# Editing a minibinder against bacterial ribosome-binding factor A

The target is bacterial ribosome-binding factor A.

Target sequence: MSQGSRRERVADLLRSELSELLTRTVKDPGLGFVTLTRVDLTADLQHARVYYTCIGDQQACQNSAKALERAAPFLRRQIGKRLHLKRIPELRFNFDESIGHHERIQELLDGLGLSAQANQATLNDDDAE

Starting binder sequence: SEEDELEMEAEDLMYRVYVRLGNEDLYERLQEYAEAAFRGEGLSKIIEGLEEAIEEIKEVDEELTEKLRRALRRAREARARQ

In silico complex, binder last:
């Protein structure tokens, strides 16, 4: 109970602090609209996977990914100093595909709207009875 | 600490120079200075980074240049006390 909970608390602290740094400090025009969703820490705290979403087309999201990659060493050093961590994890930014799955479900629902028109045609055939 | 605060401010200012100029080679050099300072070389590397950033930005952005010069003065004074 204790160690997993502590790692989760550190991960959430990293997410919160990184979010503030991205909003207030990283003035990179390529960054775009990015939201950090979660952080996965290794047990030894040497590596952190920072998951994010972005809003925009594919090019905007690619630009955001590049901006995050450029900023990663800077963000790591800032976090290390702000949080006074003895070990400061290397940062890897990963697009959060679980959020994209939600958008995929919306696209599927939109497709079913087109299928509803086909269902209407079927109902009209039933009227011929 | 004062040294940590100076390093964080200097790194922020150097990153702003990168954003203002868009010069990738300059960015890589400034990150090397910052990393060296972070790994233990301290204010001497921050001073080198601030000096280079000033030379690159002084004809482009007067306000950022003045912030960099203030940070440089503080870093030099802090190093002299070491």
């Amino acid at each position: 109970m204790s160690q997993g909970s502590r790692r989760e608390r550190v991960a959430d602290l990293l997410r919160s602090e990184l979010s503030e740094l991205l909003t207030r400090t990283v003035k990179d025009p390529g960054l775009g609209f990015v939201t950090l969703t979660r952080v996965d820490l290794t047990a030894d705290l040497q590596h952190a996977r920072v998951y994010y979403t972005c809003i925009g087309d594919q090019q905007a999201c690619q630009n955001s990914a590049k901006a995050l990659e450029r900023a990663a060493p800077f963000l790591r050093r800032q976090i290390g100093k702000r949080l006074h961590l003895k070990r400061i994890p290397e940062l890897r930014f990963n697009f959060d595909e679980s959020i994209g799955h939600h958008e995929r479900i919306q696209e599927l629902l939109d497709g079913l709207g087109l299928s509803a028109q086909a269902n209407q045609a079927t109902l009209n055939d039933d009227d011929a009875e | 600490s004062e040294e940590d605060e100076l390093e964080m401010e200097a790194e922020d200012l150097m990153y702003r120079v990168y954003v203002r100029l868009g010069n990738e080679d300059l960015y890589e050099r400034l990150q090397e200075y910052a990393e060296a300072a972070f790994r233990g070389e301290g204010l001497s590397k921050i001073i080198e980074g601030l000096e280079e950033a000033i030379e690159e930005i002084k004809e482009v952005d007067e306000e950022l240049t003045e912030k960099l010069r203030r940070a440089l003065r503080r870093a030099r004074e802090a190093r002299a006390r070491q």

All structures and effects described here come from computation, not from experiment.

## Met8 to Phe

Carrying Met8 to Phe, the binder is predicted to bind worse than the starting design. Met8, in the binder's first helix, lies against the target's Gln78 and Lys81 and makes a backbone hydrogen bond with Gln78. The mutant has no reliable pose, but a rigid ring may fit poorly where flexible methionine could adapt.

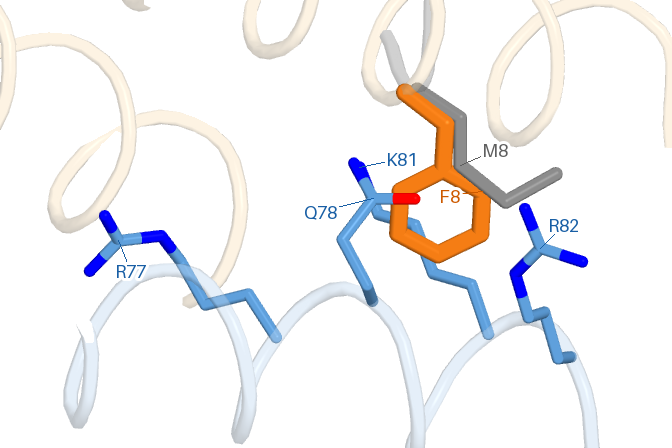
Met8 to Phe, overlaid on the earlier pose near target Gln78 and Lys81, with the old side chain gray, the new one orange and target residues blue. In every panel, a dashed line is a polar contact in that particular model; a bond that most other predictions lack is treated as absent in the text.

## Glu35 to Thr

Glu35 to Thr is a predicted setback. Glu35, in the binder's second helix, forms a salt bridge with target Arg77. Threonine is shorter and uncharged, so it cannot replace that bridge, and the mutant's placement on the target is uncertain.

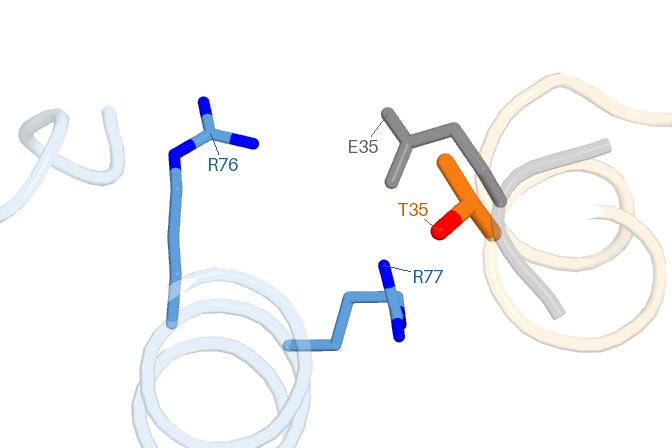
Glu35 to Thr, overlaid on the earlier pose beside target Arg76 and Arg77.

## Glu11 to Lys

Changing Glu11 to Lys is expected to weaken binding. From the first helix, Glu11 rests against target Phe74 and Arg77 and pairs with the arginine's charge. No dependable pose emerges for the mutant, plausibly because lysine turns that attraction into repulsion.

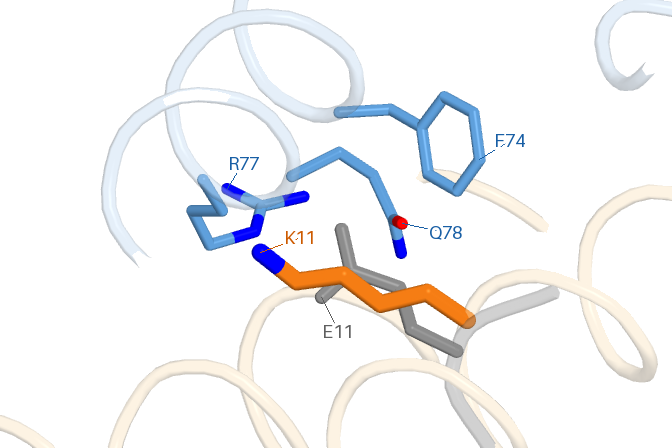
Glu11 to Lys, overlaid on the earlier pose near target Phe74, Arg77 and Gln78.

## Ala34 to Phe

With Ala34 to Phe, the modelled binder holds the target less firmly. Ala34 sits in the second helix against target Arg77. The mutant cannot be placed with confidence; one possibility is that a broad ring crowds an arginine that several binder residues rely on.

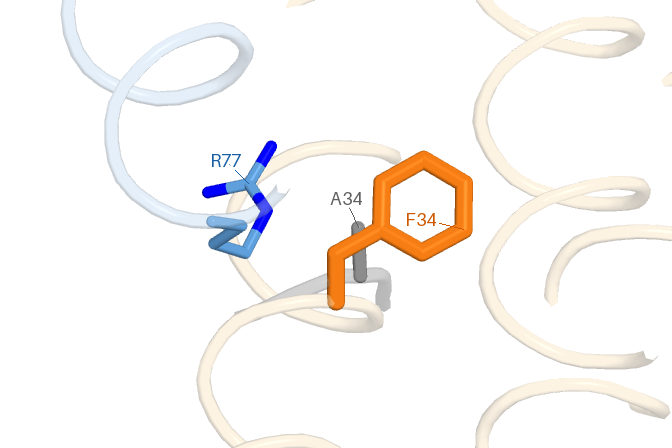
Ala34 to Phe beside target Arg77.

## Glu35 to Asn

For Glu35 to Asn, predicted binding deteriorates and the pose is unresolved. Asparagine can hydrogen-bond, but like threonine it lacks the charge and reach that glutamate brings to target Arg77. Polarity alone seems insufficient here.

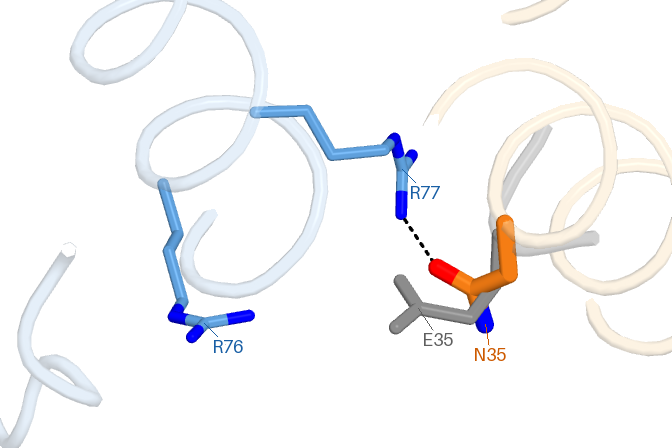
Glu35 to Asn beside target Arg76 and Arg77.

## Gly22 to Arg

Gly22 to Arg probably makes a better binder, according to the prediction. Gly22, in the loop after the first helix, has no consistent contact with the target. Arginine reaches a target loop and forms a salt bridge with Asp28, which appears to outweigh the loss of binder Tyr15's packing against target Phe74. This mutant replaces the starting sequence as the working design.

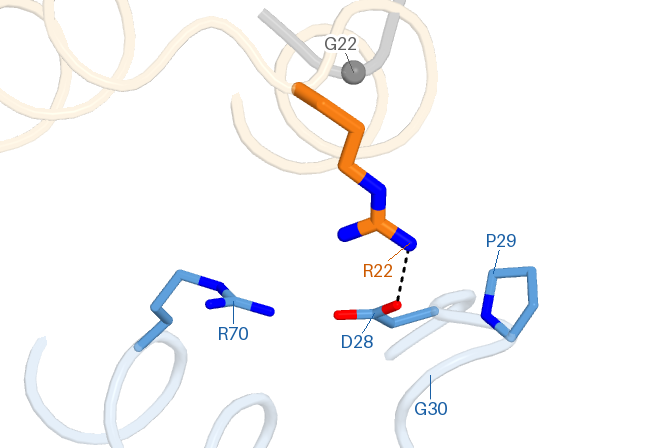
Gly22 to Arg near target Asp28, Pro29, Gly30 and Arg70.

## Glu24 to Ile

Carrying Glu24 to Ile, the binder is predicted to bind far worse than the working design, with no trustworthy pose. Glu24, early in the second helix, only grazes target Arg70, so the contacts do not explain so large a drop. Its negative charge may matter even at a distance.

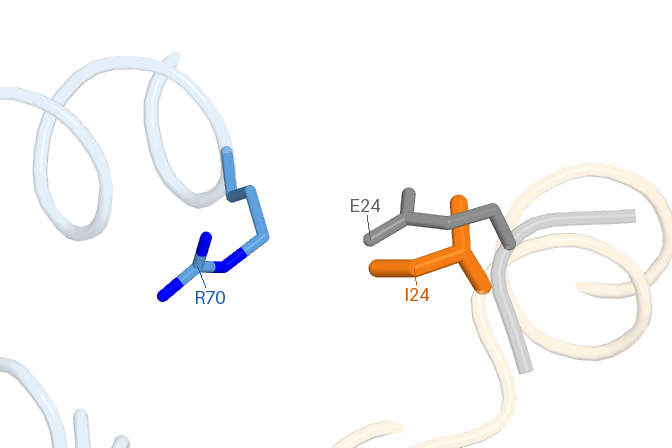
Glu24 to Ile beside target Arg70.

## Glu11 to Ala

Glu11 to Ala is a large computed setback. Alanine gives up both the charge that pairs with target Arg77 and most of the side chain that meets Phe74, and the mutant finds no settled pose. Avoiding a positive charge here is apparently not enough.

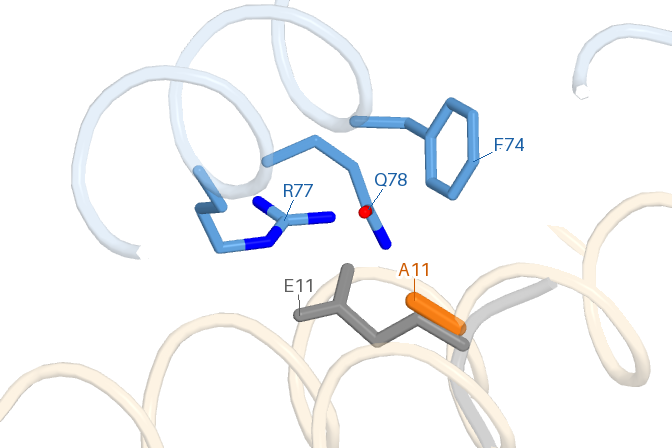
Glu11 to Ala, overlaid on the earlier pose near target Phe74, Arg77 and Gln78.

## Gln31 to Asn

Adding Gln31 to Asn should tighten predicted binding. Gln31, in the second helix, hydrogen-bonds to target Arg77. Asparagine keeps that bond and also nestles against target Pro73, while binder Asp12 gains contact with Phe74. The shorter amide may let the surfaces sit closer. The edit joins Arg22 in the working design.

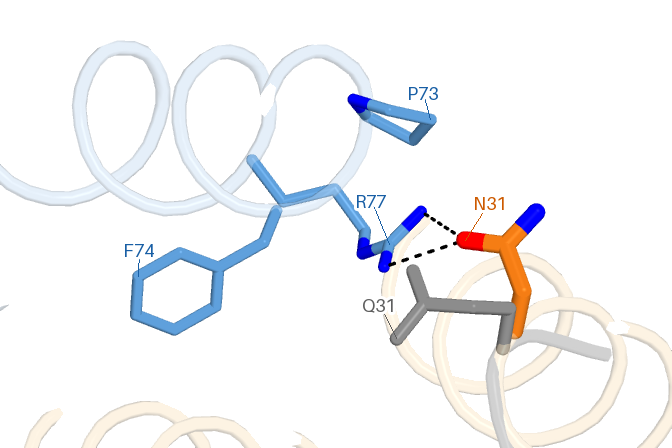
Gln31 to Asn near target Pro73, Phe74 and Arg77.

## Glu11 to Trp

With Glu11 to Trp, the modelled hold on the target is much looser, and no reliable pose is found. Tryptophan might seem a natural partner for target Phe74, but it cannot form the salt bridge to Arg77, and its bulk may be hard to accommodate.

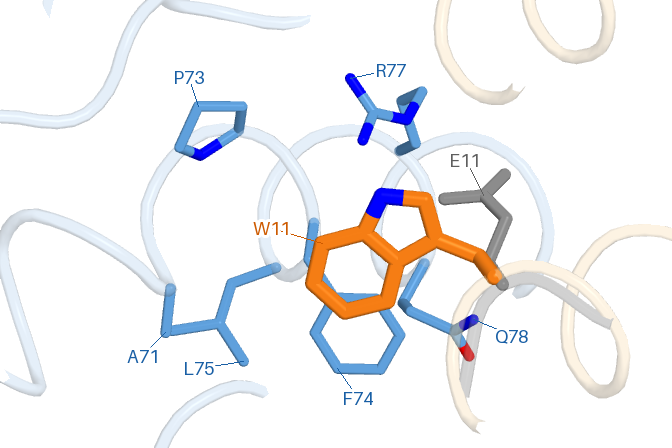
Glu11 to Trp, overlaid on the earlier pose near target Pro73, Phe74, Arg77 and Gln78.

## Asp4 to Tyr

For Asp4 to Tyr, predicted binding deteriorates sharply. In the working design, Asp4, near the start of the first helix, packs against target Lys81 and forms a salt bridge with it. Tyrosine only brushes the lysine. Binder Tyr18 gains a hydrogen bond to target Arg70, but this seems a poor trade for the charge pair.

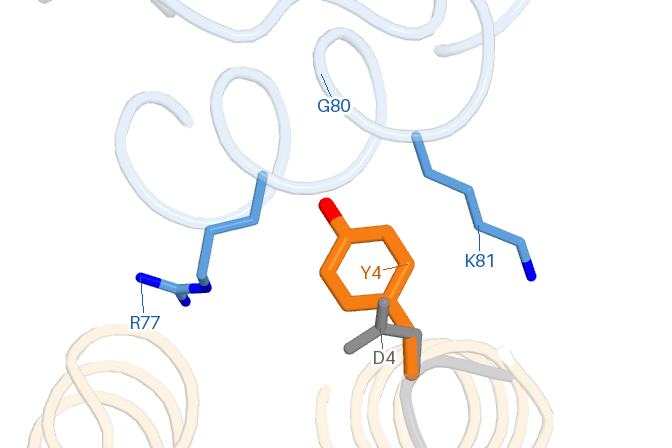
Asp4 to Tyr near target Arg77, Gly80 and Lys81, with the earlier binder overlaid on the new pose.

## Asp4 to Glu

Asp4 to Glu probably makes a worse binder in the model. Glutamate keeps the charge but loses the salt bridge, making only glancing contact with target Lys81 and His84. The drop comes despite gains elsewhere: binder Glu11 pairs with Lys81, Met8 meets Arg82, and Tyr15 returns to Phe74. Length seems to matter at position 4 as well as charge.

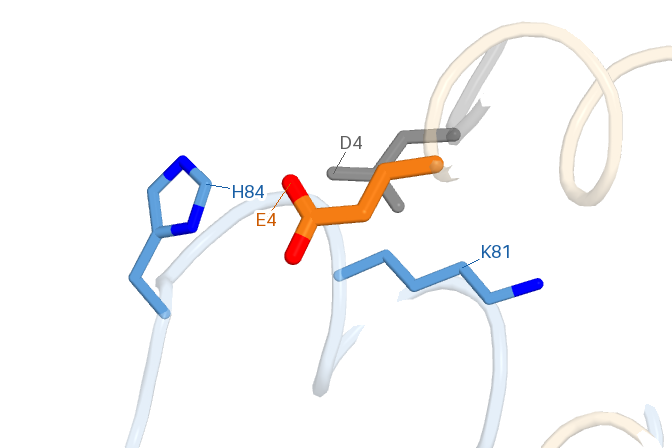
Asp4 to Glu beside target Lys81 and His84.

## Phe38 to Asp

Carrying Phe38 to Asp, the binder is predicted to bind far worse than the working design. The ring of Phe38, in the second helix, covers target Arg77, Gly80, Lys81 and Ile88. Aspartate retains packing only with Arg77. It forms a salt bridge with Lys81, as does binder Glu11, while Asp4 loses its own. Even on this positively charged surface, new charge pairs apparently cannot replace broad nonpolar contact.

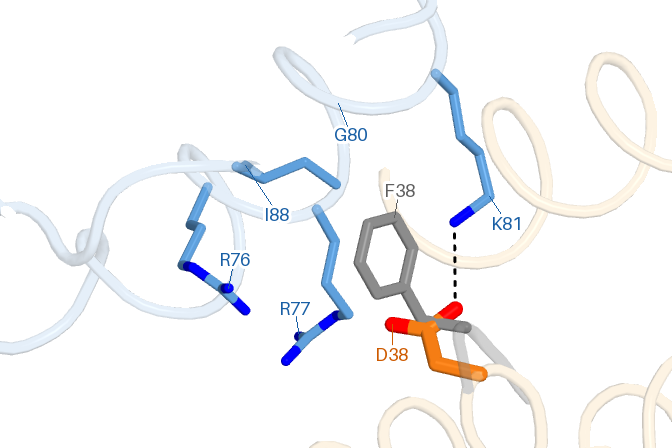
Phe38 to Asp near target Arg77, Gly80, Lys81 and Ile88.

## Asn31 to Met

Asn31 to Met is a large predicted setback. Methionine loses the hydrogen bond to target Arg77 and the contact with Pro73, and only skims the arginine. Added packing by binder Met8 on Arg82 and Tyr15 on Phe74 does not compensate. Position 31 appears to need a hydrogen-bond acceptor such as an amide oxygen.

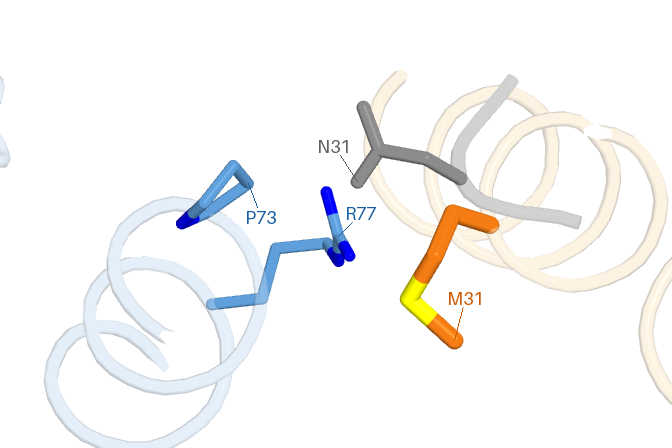
Asn31 to Met beside target Pro73 and Arg77.

## Glu11 to Asp

Changing Glu11 to Asp is expected to make binding tighter. Aspartate no longer packs against target Arg77, but keeps the salt bridge to it and the contact with Phe74. Binder Tyr15 also regains Phe74, though that happens in several poorer mutants too. Unlike lysine, alanine and tryptophan, aspartate preserves the negative charge, and its shorter reach may suit the spacing. The edit enters the working design alongside Arg22 and Asn31.

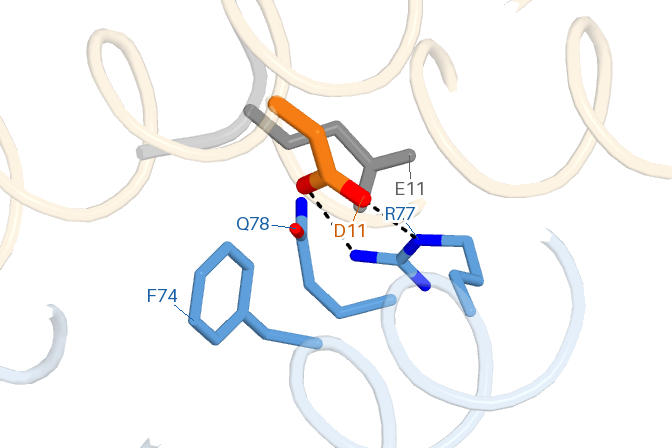
Glu11 to Asp near target Phe74, Arg77 and Gln78.

## Asp12 to Ser

With Asp12 to Ser, the modelled binder holds the target about as firmly. Asp12, in the first helix, touches target Thr25 and Phe74. Serine keeps only Phe74, and binder Tyr15 loses contact with target Arg70. Asp12 has no salt bridge to give up, which may explain the tolerance. The working design retains Asp12.

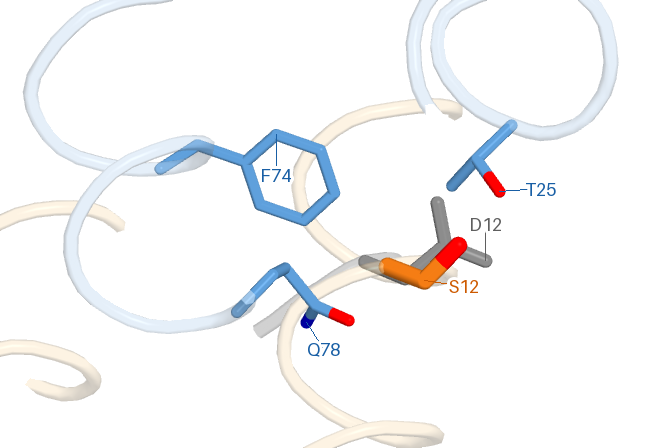
Asp12 to Ser near target Thr25, Phe74 and Gln78.

## Asp4 to Tyr, with Asp11 present

For Asp4 to Tyr on this newer background, predicted binding deteriorates, though less steeply than before. Tyrosine now packs against target Lys81 but still cannot form a salt bridge, and binder Tyr15 slips off Arg70. Every replacement tried at position 4 loses that bridge, suggesting that it is the main contribution of Asp4.

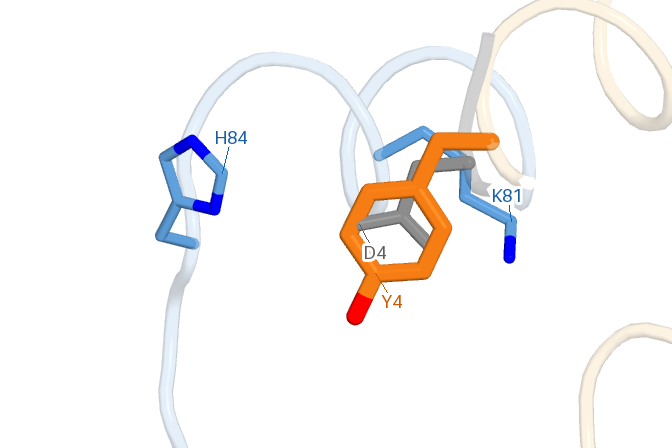
Asp4 to Tyr beside target Lys81 and His84.

## Ala34 to Leu

Ala34 to Leu is probably a neutral change for predicted binding. Leucine rests on target Arg77 as alanine does. Binder Tyr15 gains a hydrogen bond to target Asp28, while Tyr15 and Tyr27 both lose packing against Arg70. There seems to be room for more than alanine, so phenylalanine's trouble may lie in its shape, although it was tried on an earlier design. Ala34 stays.

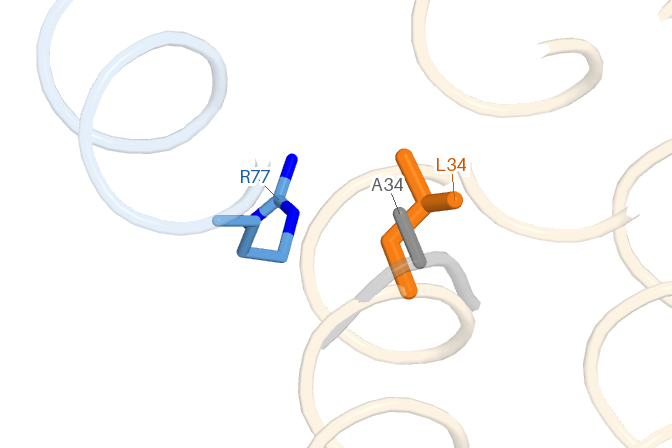
Ala34 to Leu beside target Arg77.

## The final design and what the target wants

The best design carries Gly22 to Arg, Gln31 to Asn and Glu11 to Asp. It has a confidently modelled interface and is predicted to bind far better than the starting binder.

Final binder sequence: SEEDELEMEADDLMYRVYVRLRNEDLYERLNEYAEAAFRGEGLSKIIEGLEEAIEEIKEVDEELTEKLRRALRRAREARARQ

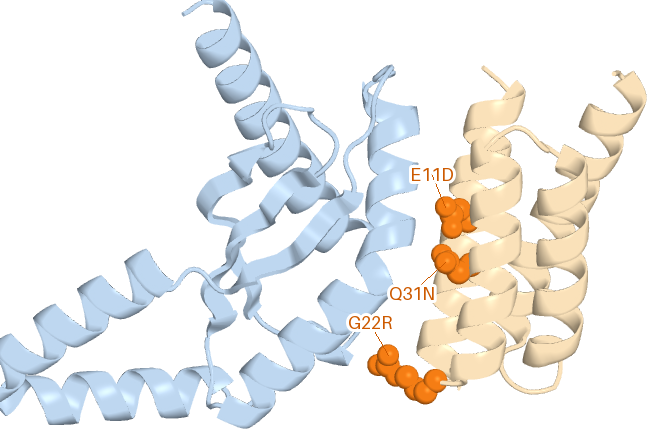
The final complex, with the target pale blue, the binder pale orange and the side chains that differ from the start as orange spheres.

The predictions favor acidic side chains facing the target's arginines and lysine. Target Arg77 is the hub, with salt bridges from binder Asp11 and Glu35 and a hydrogen bond from Asn31. In the final model, Glu35 also pairs with target Arg76, Glu24 with Arg70, and Asp4 and Glu7 with Lys81. Shorter side chains do best at positions 4, 11 and 31, provided they keep the acid or amide. At target Asp28 the preference reverses, and a positive Arg22 is favored.

The predictions also favor keeping the nonpolar packing of binder Phe38 over target Arg77, Gly80, Lys81 and Ile88, and of Met8 along Gln78, Lys81 and Arg82. Binder Tyr15, Tyr18 and Tyr27 gather around target Arg70, though none was edited. Position 12 tolerates serine and position 34 leucine, without predicted gain. The changes to avoid are removing the negative charge at 4, 11, 24 or 35, putting phenylalanine at 8 or 34, giving up the amide at 31, and trading the ring at 38 for an acid.